The target is the malonate decarboxylase holo-[acyl-carrier-protein] synthase of Burkholderia.

Target sequence: LPALADVLAVAPDAWRATLRELDALGVRCGVRGRVFGSLAWQALTGERYLSASSDLDIVFPLPAAASLAALLDGLATLDARAPMRIDGELLRDDGAGVNWRELHARLPEVAVKTAIAVELMSADAFTGGAR

Starting minibinder: SEKKPLVTREVIEEKVEKVPKLKEFFSNEEMRYLFYNPPPPGVSIEELLEKMAKNLEKTDLPNPYSKEELREIVKELS

Here is the predicted structure of the unmutated complex.
């Protein structure tokens, strides 16, 4: 997946400050963000796939437990002021991902997604599996 | 042909079974985030891969893909 830092040139000008801030947030939390969706395909193909209503789709590796709240709170702060909706997932080493909003909202169950399945489990089960 | 179905999860899973090199070329993470959730917008996987192969020749962006391997996969998917 293209790294956040590597897609600045193909992103809309209005998105660049947010992309830089997202990468800096990840670095402070010990992780590096990557993009997927229309922006990733735009970077990979050189063709335009973003529209005026496109989300920014990002994935961060699940950070160490001590950094998780800081990453989620930082995402929420950036989303509130961004020129687009920030959508995306935190990804475990085994390839399981959860939408960051579900973790930030502290839902009793979160939708855990892999290449082959979607499964409901508690946030603790998702983050404890990273160990 | 130009009326190939849009990319869906079922279409991709069928193509991986017929062309296993597709899954070897893309990591599980890449399959998930580029092809399954969300699926690519509005174009066939063949068209996307053809455009990637052409773009490798034009860009300084980090691109882990061999243009020769991409072209081989596109040929096998067709």
């Amino acid at each position: 997946l293209p790294a956040l830092a590597d897609v600045l040139a193909v992103a809309p000008d209005a998105w660049r400050a947010t992309l830089r801030e997202l990468d800096a947030l990840g670095v402070r939390c010990g992780v590096r963000g990557r993009v997927f969706g229309s922006l990733a395909w735009q970077a990979l193909t050189g063709e335009r796939y973003l529209s005026a209503s496109s989300d920014l789709d990002i994935v961060f590796p699940l950070p160490a437990a001590a950094s998780l709240a800081a990453l989620l709170d930082g995402l929420a702060t950036l989303d509130a002021r961004a020129p687009m909706r920030i959508d995306g997932e935190l990804l475990r080493d085994d390839g399981a991902g959860v939408n960051w909003r579900e973790l930030h909202a502290r839902l009793p169950e979160v939708a855990v997604k892999t290449a082959i399945a979607v499964e409901l489990m508690s946030a603790d089960a998702f983050t404890g599996g990273a160990r | 042909s130009e009326k190939k179905p849009l990319v869906t999860r079922e279409v991709i899973e069928e193509k991986v079974e017929k062309v296993p090199k597709l899954k070897e070329f893309f990591s599980n993470e890449e399959m998930r985030y580029l092809f399954y959730n969300p699926p690519p917008p509005g174009v066939s996987i063949e068209e996307l891969l053809e455009k990637m192969a052409k773009n490798l020749e034009k860009t300084d962006l980090p691109n882990p893909y061999s243009k020769e391997e991409l072209r081989e996969i596109v040929k096998e998917l067709s």

Every structure and binding effect described here is computed, and none is measured.

I'm worried R9Y+E30D+Y33K+V43A might wreck binding. Should I be? Binder Tyr33 rests against target Leu1, Phe36, Val59 and Leu91 and hydrogen-bonds to Glu89, while the other replaced residues make little or no contact. Yes, binding is predicted to worsen, so the starting design remains the parent sequence. Binder Lys33 and Asp30 form salt bridges with target Glu89 and Arg34, respectively, but position 33 loses Val59 and Leu91. The charge pairs may not repay the lost aromatic packing.

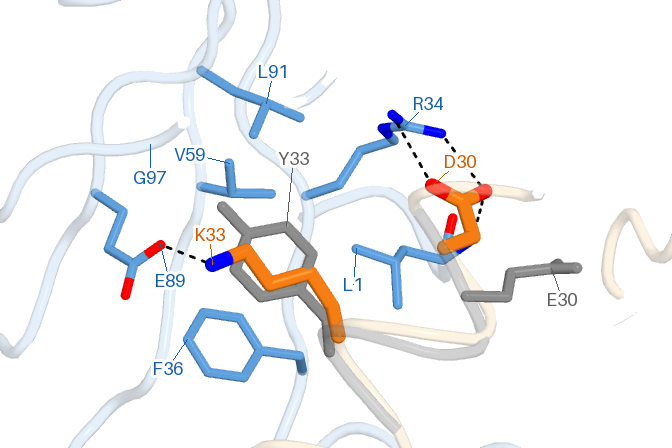
Y33K and E30D, with old side chains in gray, new ones in orange, and target residues including Arg34, Phe36 and Glu89 in blue. Dashes in these pictures mark polar contacts in a single prediction; the text follows the consensus of the predictions, so the two can differ.

Quick question: is E29P predicted to make the binder bind better? Binder Glu29 forms a salt bridge with target Arg34 and touches Leu91. No, predicted binding stays about the same, and the replacement is not kept. Pro29 meets target Leu91 and Gly95, which suggests that the salt bridge from this position is dispensable.

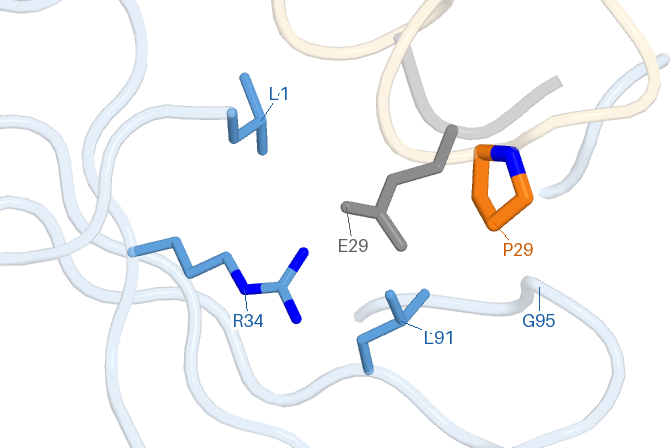
E29P beside target Leu1, Arg34, Leu91 and Gly95.

Is binding lost with E30V+L34Y+N55F+N63Y? Binder Leu34 sits against target Leu1, Trp41 and Leu44, and binder Asn55 hydrogen-bonds to the target backbone at Ala43 and Leu44; the other two only graze the target. Yes, predicted binding declines sharply, and the design is dropped. No reliable pose emerges, but phenylalanine cannot make asparagine's hydrogen bonds, and tyrosine may fit poorly at 34.

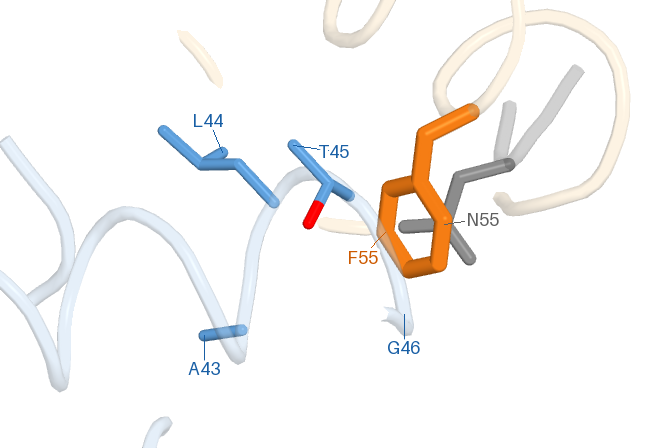
N55F beside target Ala43, Leu44 and Thr45.

Is Y33M+L34R+L48E+L61E predicted to bring stronger binding than the parent sequence has? Binder Tyr33 and Leu34 cover largely nonpolar surface, Leu48 touches target Trp41, and Leu61 lies against target Asp6 and Ala43. No, modelled binding weakens greatly, and the parent sequence stays. The binder cannot be placed with confidence, plausibly because charged groups are costly to bury where leucines sat.

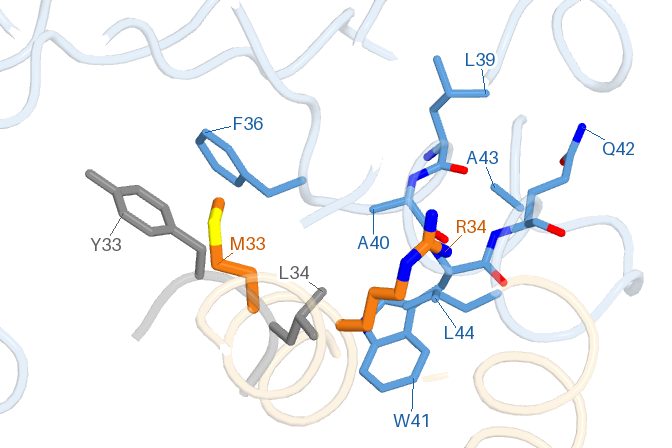
Y33M and L34R, laid onto the earlier pose, near target Phe36, Trp41 and Leu44.

What does R9G+E30I+L61D+N63L do to binding? Of these binder residues, only Leu61 makes substantial contact, with target Asp6 and Ala43. Decline, predicted to be steep, so the design is set aside. Its pose is uncertain. Aspartate at 61 could repel target Asp6, and glycine could loosen the binder's first helix.

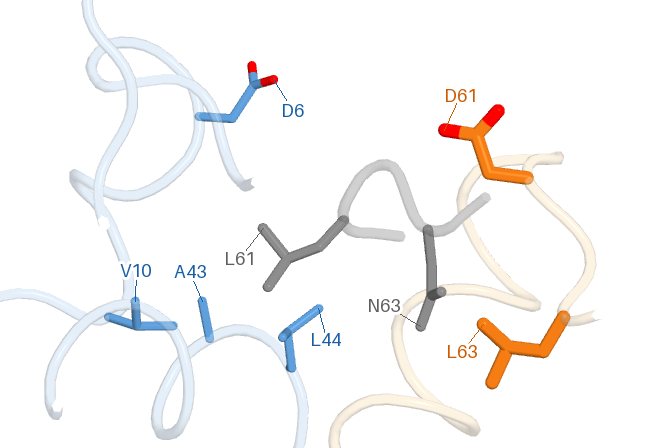
L61D and N63L, laid onto the earlier pose, near target Asp6, Ala43 and Leu44.

Should I worry that E30I+V43M+L48M+N55Q might wreck binding? The main contacts involved are binder Leu48 on target Trp41 and binder Asn55 on the target backbone. Yes, binding is predicted to be far worse, and nothing is kept. There is no dependable pose to inspect. Glutamine keeps the amide but may overshoot its backbone partners, though the other replacements could also be responsible.

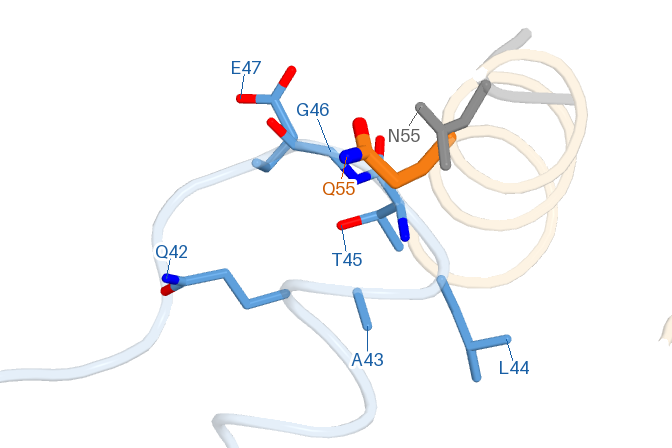
N55Q, laid onto the earlier pose, near target Ala43, Leu44 and Thr45.

Is K51H expected to make the binder hold the target better? Binder Lys51, in the fourth helix, lies against target Thr45 and forms a salt bridge with Glu47. No, it is predicted to bind far worse, so lysine stays. The variant has no trustworthy pose. Histidine, shorter and mostly neutral, probably cannot match lysine's reach and charge beside an acidic residue.

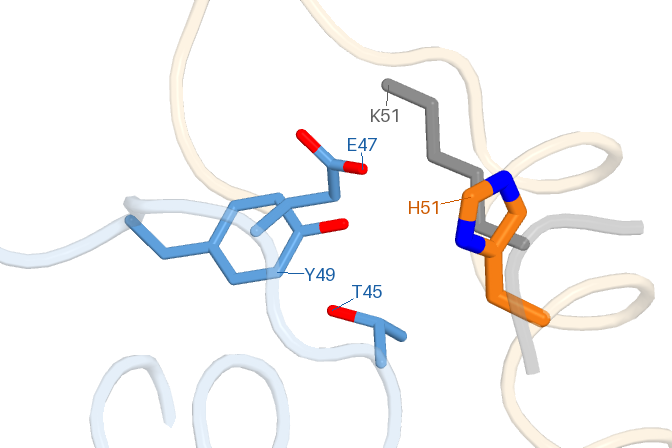
K51H beside target Thr45, Glu47 and Tyr49.

Is binding lost with Y33H+K51L+M52A+N55L? Binder Tyr33 bonds to target Glu89, Lys51 to target Glu47 and Asn55 to the target backbone, while binder Met52 covers target Trp41 and Leu44. Yes, computed binding falls heavily, and the design is discarded. Without a clear pose the cause is uncertain, but polar partners and nonpolar bulk are probably lost together.

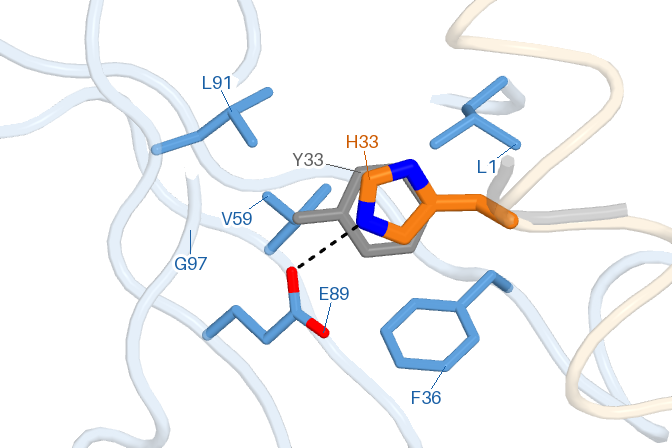
Y33H among target Phe36, Val59, Glu89 and Leu91.

Is N28D+Y36F+M52I+N55R predicted to bind more strongly than the parent sequence? Binder Asn28 and Tyr36 have no steady contact, whereas Met52 and Asn55 both touch target Leu44. No, expected binding is much weaker, and the parent sequence stands. The pose is unresolved. Branched isoleucine and long arginine may both suit this closely fitted stretch poorly.

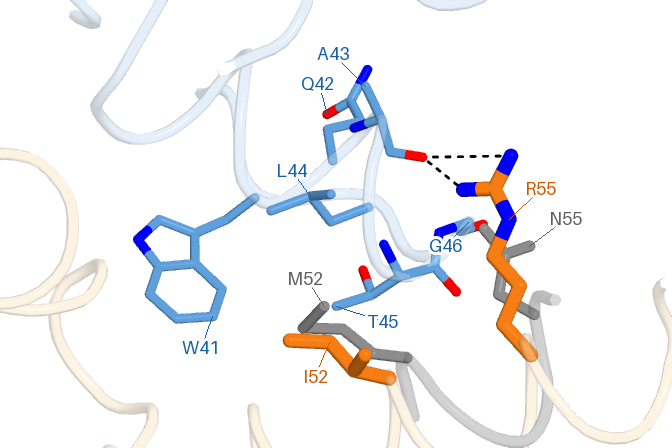
N55R and M52I near target Trp41, Ala43 and Leu44.

What verdict describes the effect of K4E? Binder Lys4 lies in the N-terminal loop, with no steady target contact. Improvement, by prediction, and K4E joins the parent sequence. Glu4 makes no steady contact either, so contacts do not explain the gain; the change in overall charge might contribute.

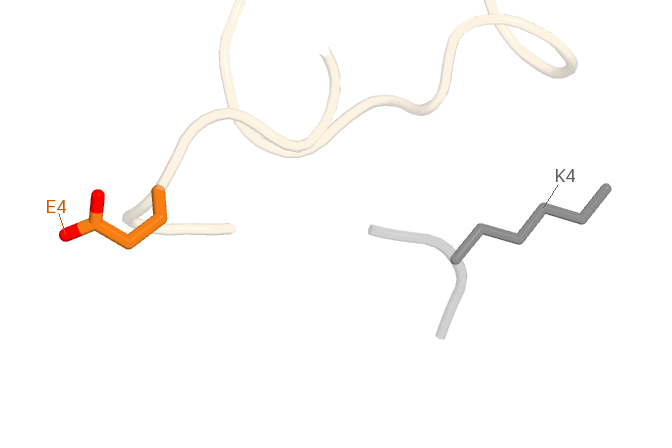
K4E, with the old binder laid onto the new pose and no target residue close enough to draw.

I'm worried E29P+P38N+E46I+N63F might wreck binding. Should I be? Binder Glu29 touches target Leu1 and Leu91 and pairs with Arg34; the other three lack steady contacts. No, it is predicted to enhance binding, and all four replacements carry forward. Binder Asn38 touches target Gly37 and hydrogen-bonds to Asp57, while binder Phe63 settles against target Leu44. Pro29 and Ile46 make no steady contact. Binder Glu30 takes up the salt bridge to target Arg34, and binder Arg32 loses its own to target Glu89. The added hydrogen bond and nonpolar cover are plausible causes, but neither is tested alone.

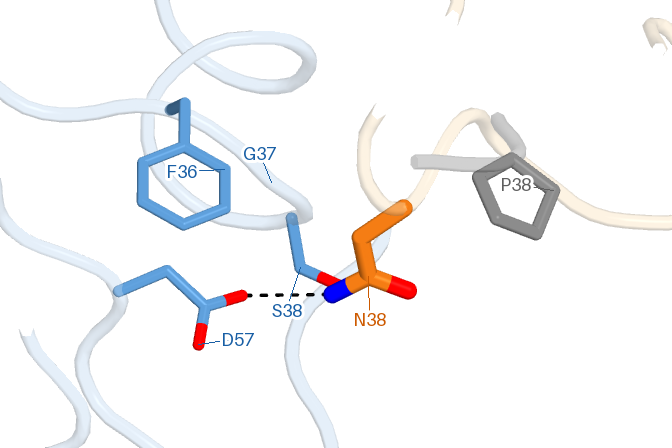
P38N beside target Phe36, Gly37 and Asp57.

Quick question: does L34E+N38V+P40D+M52L improve computed binding? Binder Leu34, Pro40 and Met52 all touch target Trp41, and binder Asn38 bonds to target Asp57. No, predicted binding is far worse, and the design is dropped. No convincing pose is found. Acidic groups probably suit the tryptophan's surroundings badly, and valine has no side-chain donor for Asp57.

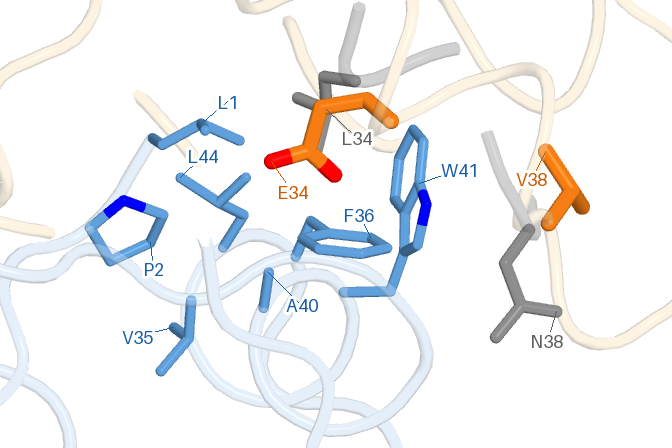
L34E and N38V near target Leu1, Phe36, Trp41 and Leu44.

Is binding lost with P5E+L6E+K15L+S27E? These binder positions, in the opening loop and first two helices, have no steady target contact. No, predicted binding improves, and this becomes the parent sequence. The new residues also lack steady contacts, leaving the gain unexplained by the interface. As with K4E, the binder becomes more negative, which may matter.

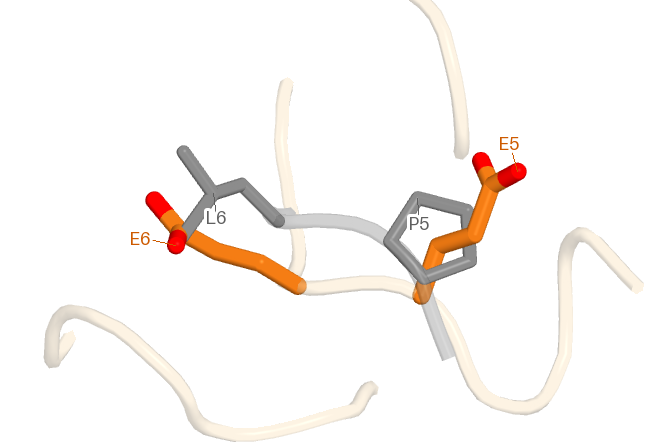
P5E and L6E, with no target residue close enough to draw.

Is L34M expected to bring stronger binding than the parent sequence has? Binder Leu34, in the third helix, nestles among target Leu1, Trp41 and Leu44. No, modelled binding weakens greatly, so leucine stays. Met34 keeps those partners and adds target Phe36 and Ala40, while binder Tyr33 loses target Leu1 and binder Leu61 loses target Leu44. Leucine's shape seems to matter more than extra reach, perhaps because it lets neighbouring residues fit.

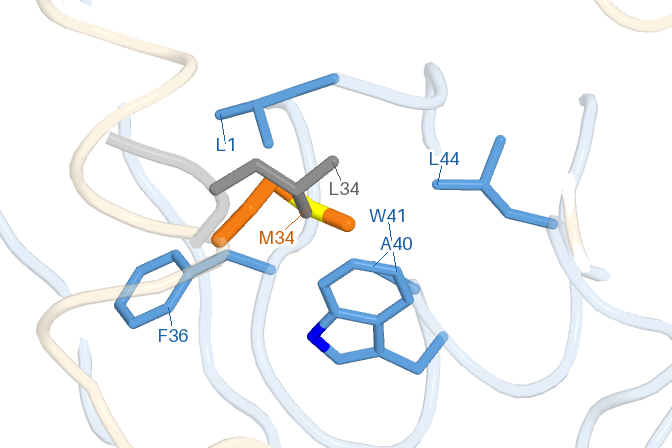
L34M among target Leu1, Phe36, Ala40, Trp41 and Leu44.

What effect does E2L have on binding? Binder Glu2, near the chain's tip, has no steady target contact. None, or nearly none, is the prediction, and the replacement is not kept. Leu2 also finds no steady partner. Apparently not every negative charge near this end matters.

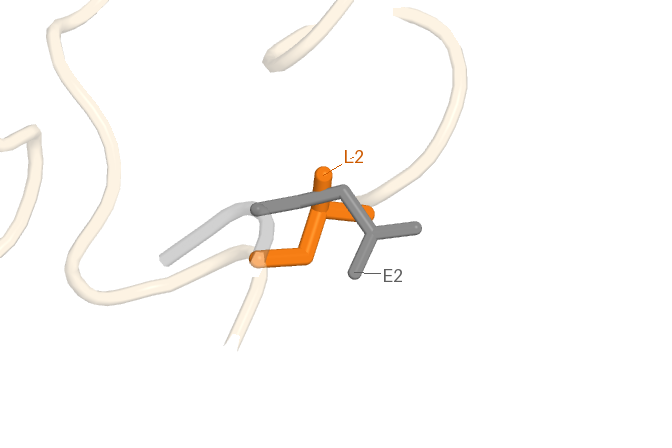
E2L, with no target residue near enough to show.

Should I fear that R9Y+P40V+V43Y+N55S wrecks binding? Binder Arg9 and Asn55 hydrogen-bond to the target backbone, Pro40 rests on target Trp41 and Tyr49, and binder Val43 brushes that tyrosine. Yes, binding is predicted to worsen greatly, and the design is rejected. The pose shifts: Tyr9 finds target Thr114, Ala117 and Val118, but Val40 leaves Trp41 and Ser55 lacks the backbone bonds. Binder Tyr33 and Asn38 also lose their hydrogen bonds, so new peripheral contacts seem not to offset central losses.

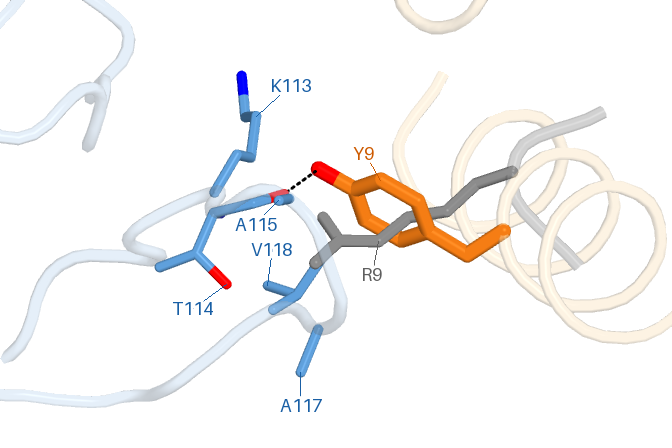
R9Y, with the old binder laid onto the new pose, near target Thr114, Ala115, Ala117 and Val118.

Is E30F+L34F+F35L+L48Q predicted to make the binder bind better? Binder Glu30 bonds to target Arg34 and the Leu1 backbone, while binder Leu34, Phe35 and Leu48 gather around target Trp41. No, computed binding is far worse, and the parent sequence stays. The pose is unreliable, but a lost salt bridge and reshaped packing around the tryptophan are reasonable suspects.

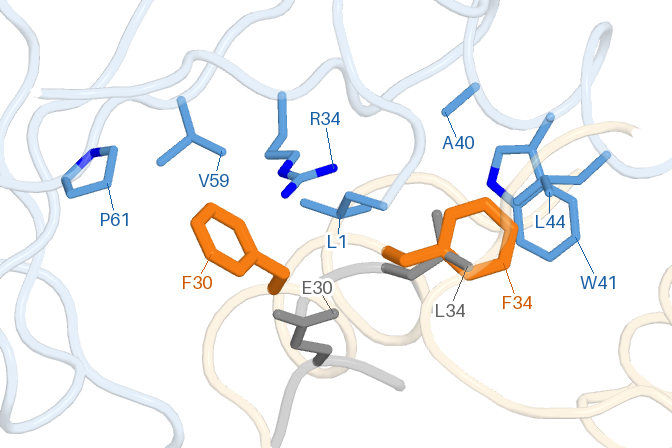
L34F and E30F near target Leu1, Arg34, Trp41 and Leu44.

Is binding lost with L34Y alone? Binder Leu34 contacts target Leu1, Trp41 and Leu44. Yes, predicted binding drops steeply, and leucine is retained. Tyr34 keeps those partners and adds a hydrogen bond to the target's Leu1 backbone, so the contacts do not explain the loss. As with methionine, a poorer match of shape is plausible.

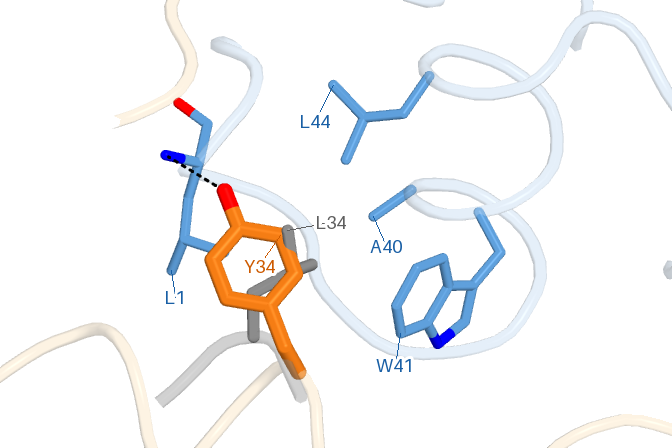
L34Y among target Leu1, Ala40, Trp41 and Leu44.

Is R9L+N37W+K51A+L61K predicted to bind more strongly than the parent sequence? Binder Arg9 bonds to the backbone of target Ala115, and Asn37 to target Lys113. Binder Lys51 touches target Thr45 and Glu47, and Leu61 touches target Asp6, Ala43 and Leu44. No, expected binding is much weaker, and the design is dropped. In a shifted pose, Trp37 lies against target Phe36 and Lys113 without the hydrogen bond, Ala51 loses Glu47, and Leu9 and Lys61 only skim the target. Binder Tyr33 also loses its bond to target Glu89. These losses probably add up.

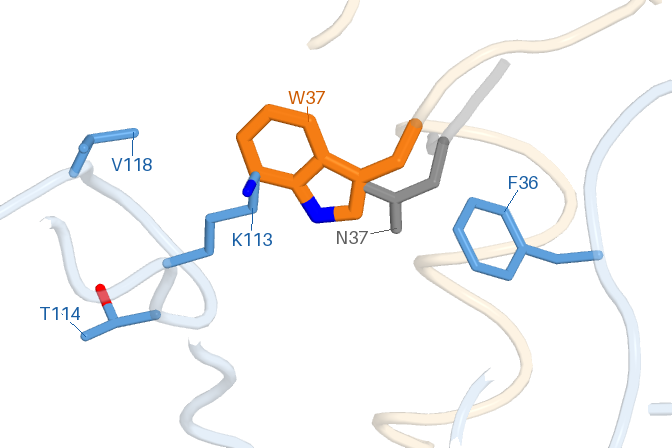
N37W beside target Phe36 and Lys113.

The best design overall carries K4E+P5E+L6E+K15L+S27E+E29P+P38N+E46I+N63F. It is predicted to bind far better than the start, with a confidently modelled interface.

Final sequence: SEKEEEVTREVIEELVEKVPKLKEFFENPEMRYLFYNNPPPGVSIIELLEKMAKNLEKTDLPFPYSKEELREIVKELS

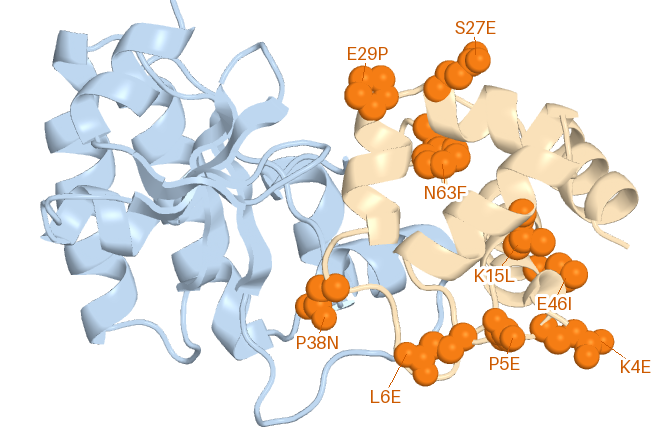
The whole final complex, with the target pale blue, the binder pale orange and side chains that differ from the start as orange spheres.

What does this target want from a binder? The predictions favor nonpolar cover over target Trp41 and Leu44, supplied by binder Leu34, Phe35, Pro40, Leu48, Met52, Leu61 and Phe63. Position 34 is especially selective, preferring leucine to both methionine and tyrosine. Binder Tyr33 offers a ring to target Leu1, Phe36 and Leu91 and a hydrogen bond to Glu89.

Around this core, they favor polar side chains of suitable length: binder Asn55 for the backbone of target Ala43 and Leu44, Asn38 for target Asp57, Asn37 for target Lys113, Glu30 for target Arg34, and Lys51 beside target Glu47. A more acidic surface away from the interface also accompanies predicted gains, for uncertain reasons.

They argue against histidine at 51 and, from combined replacements only, against adding charges to the nonpolar core or replacing binder Tyr33 or Asn55. Extra contacts alone are a poor guide to better predicted binding.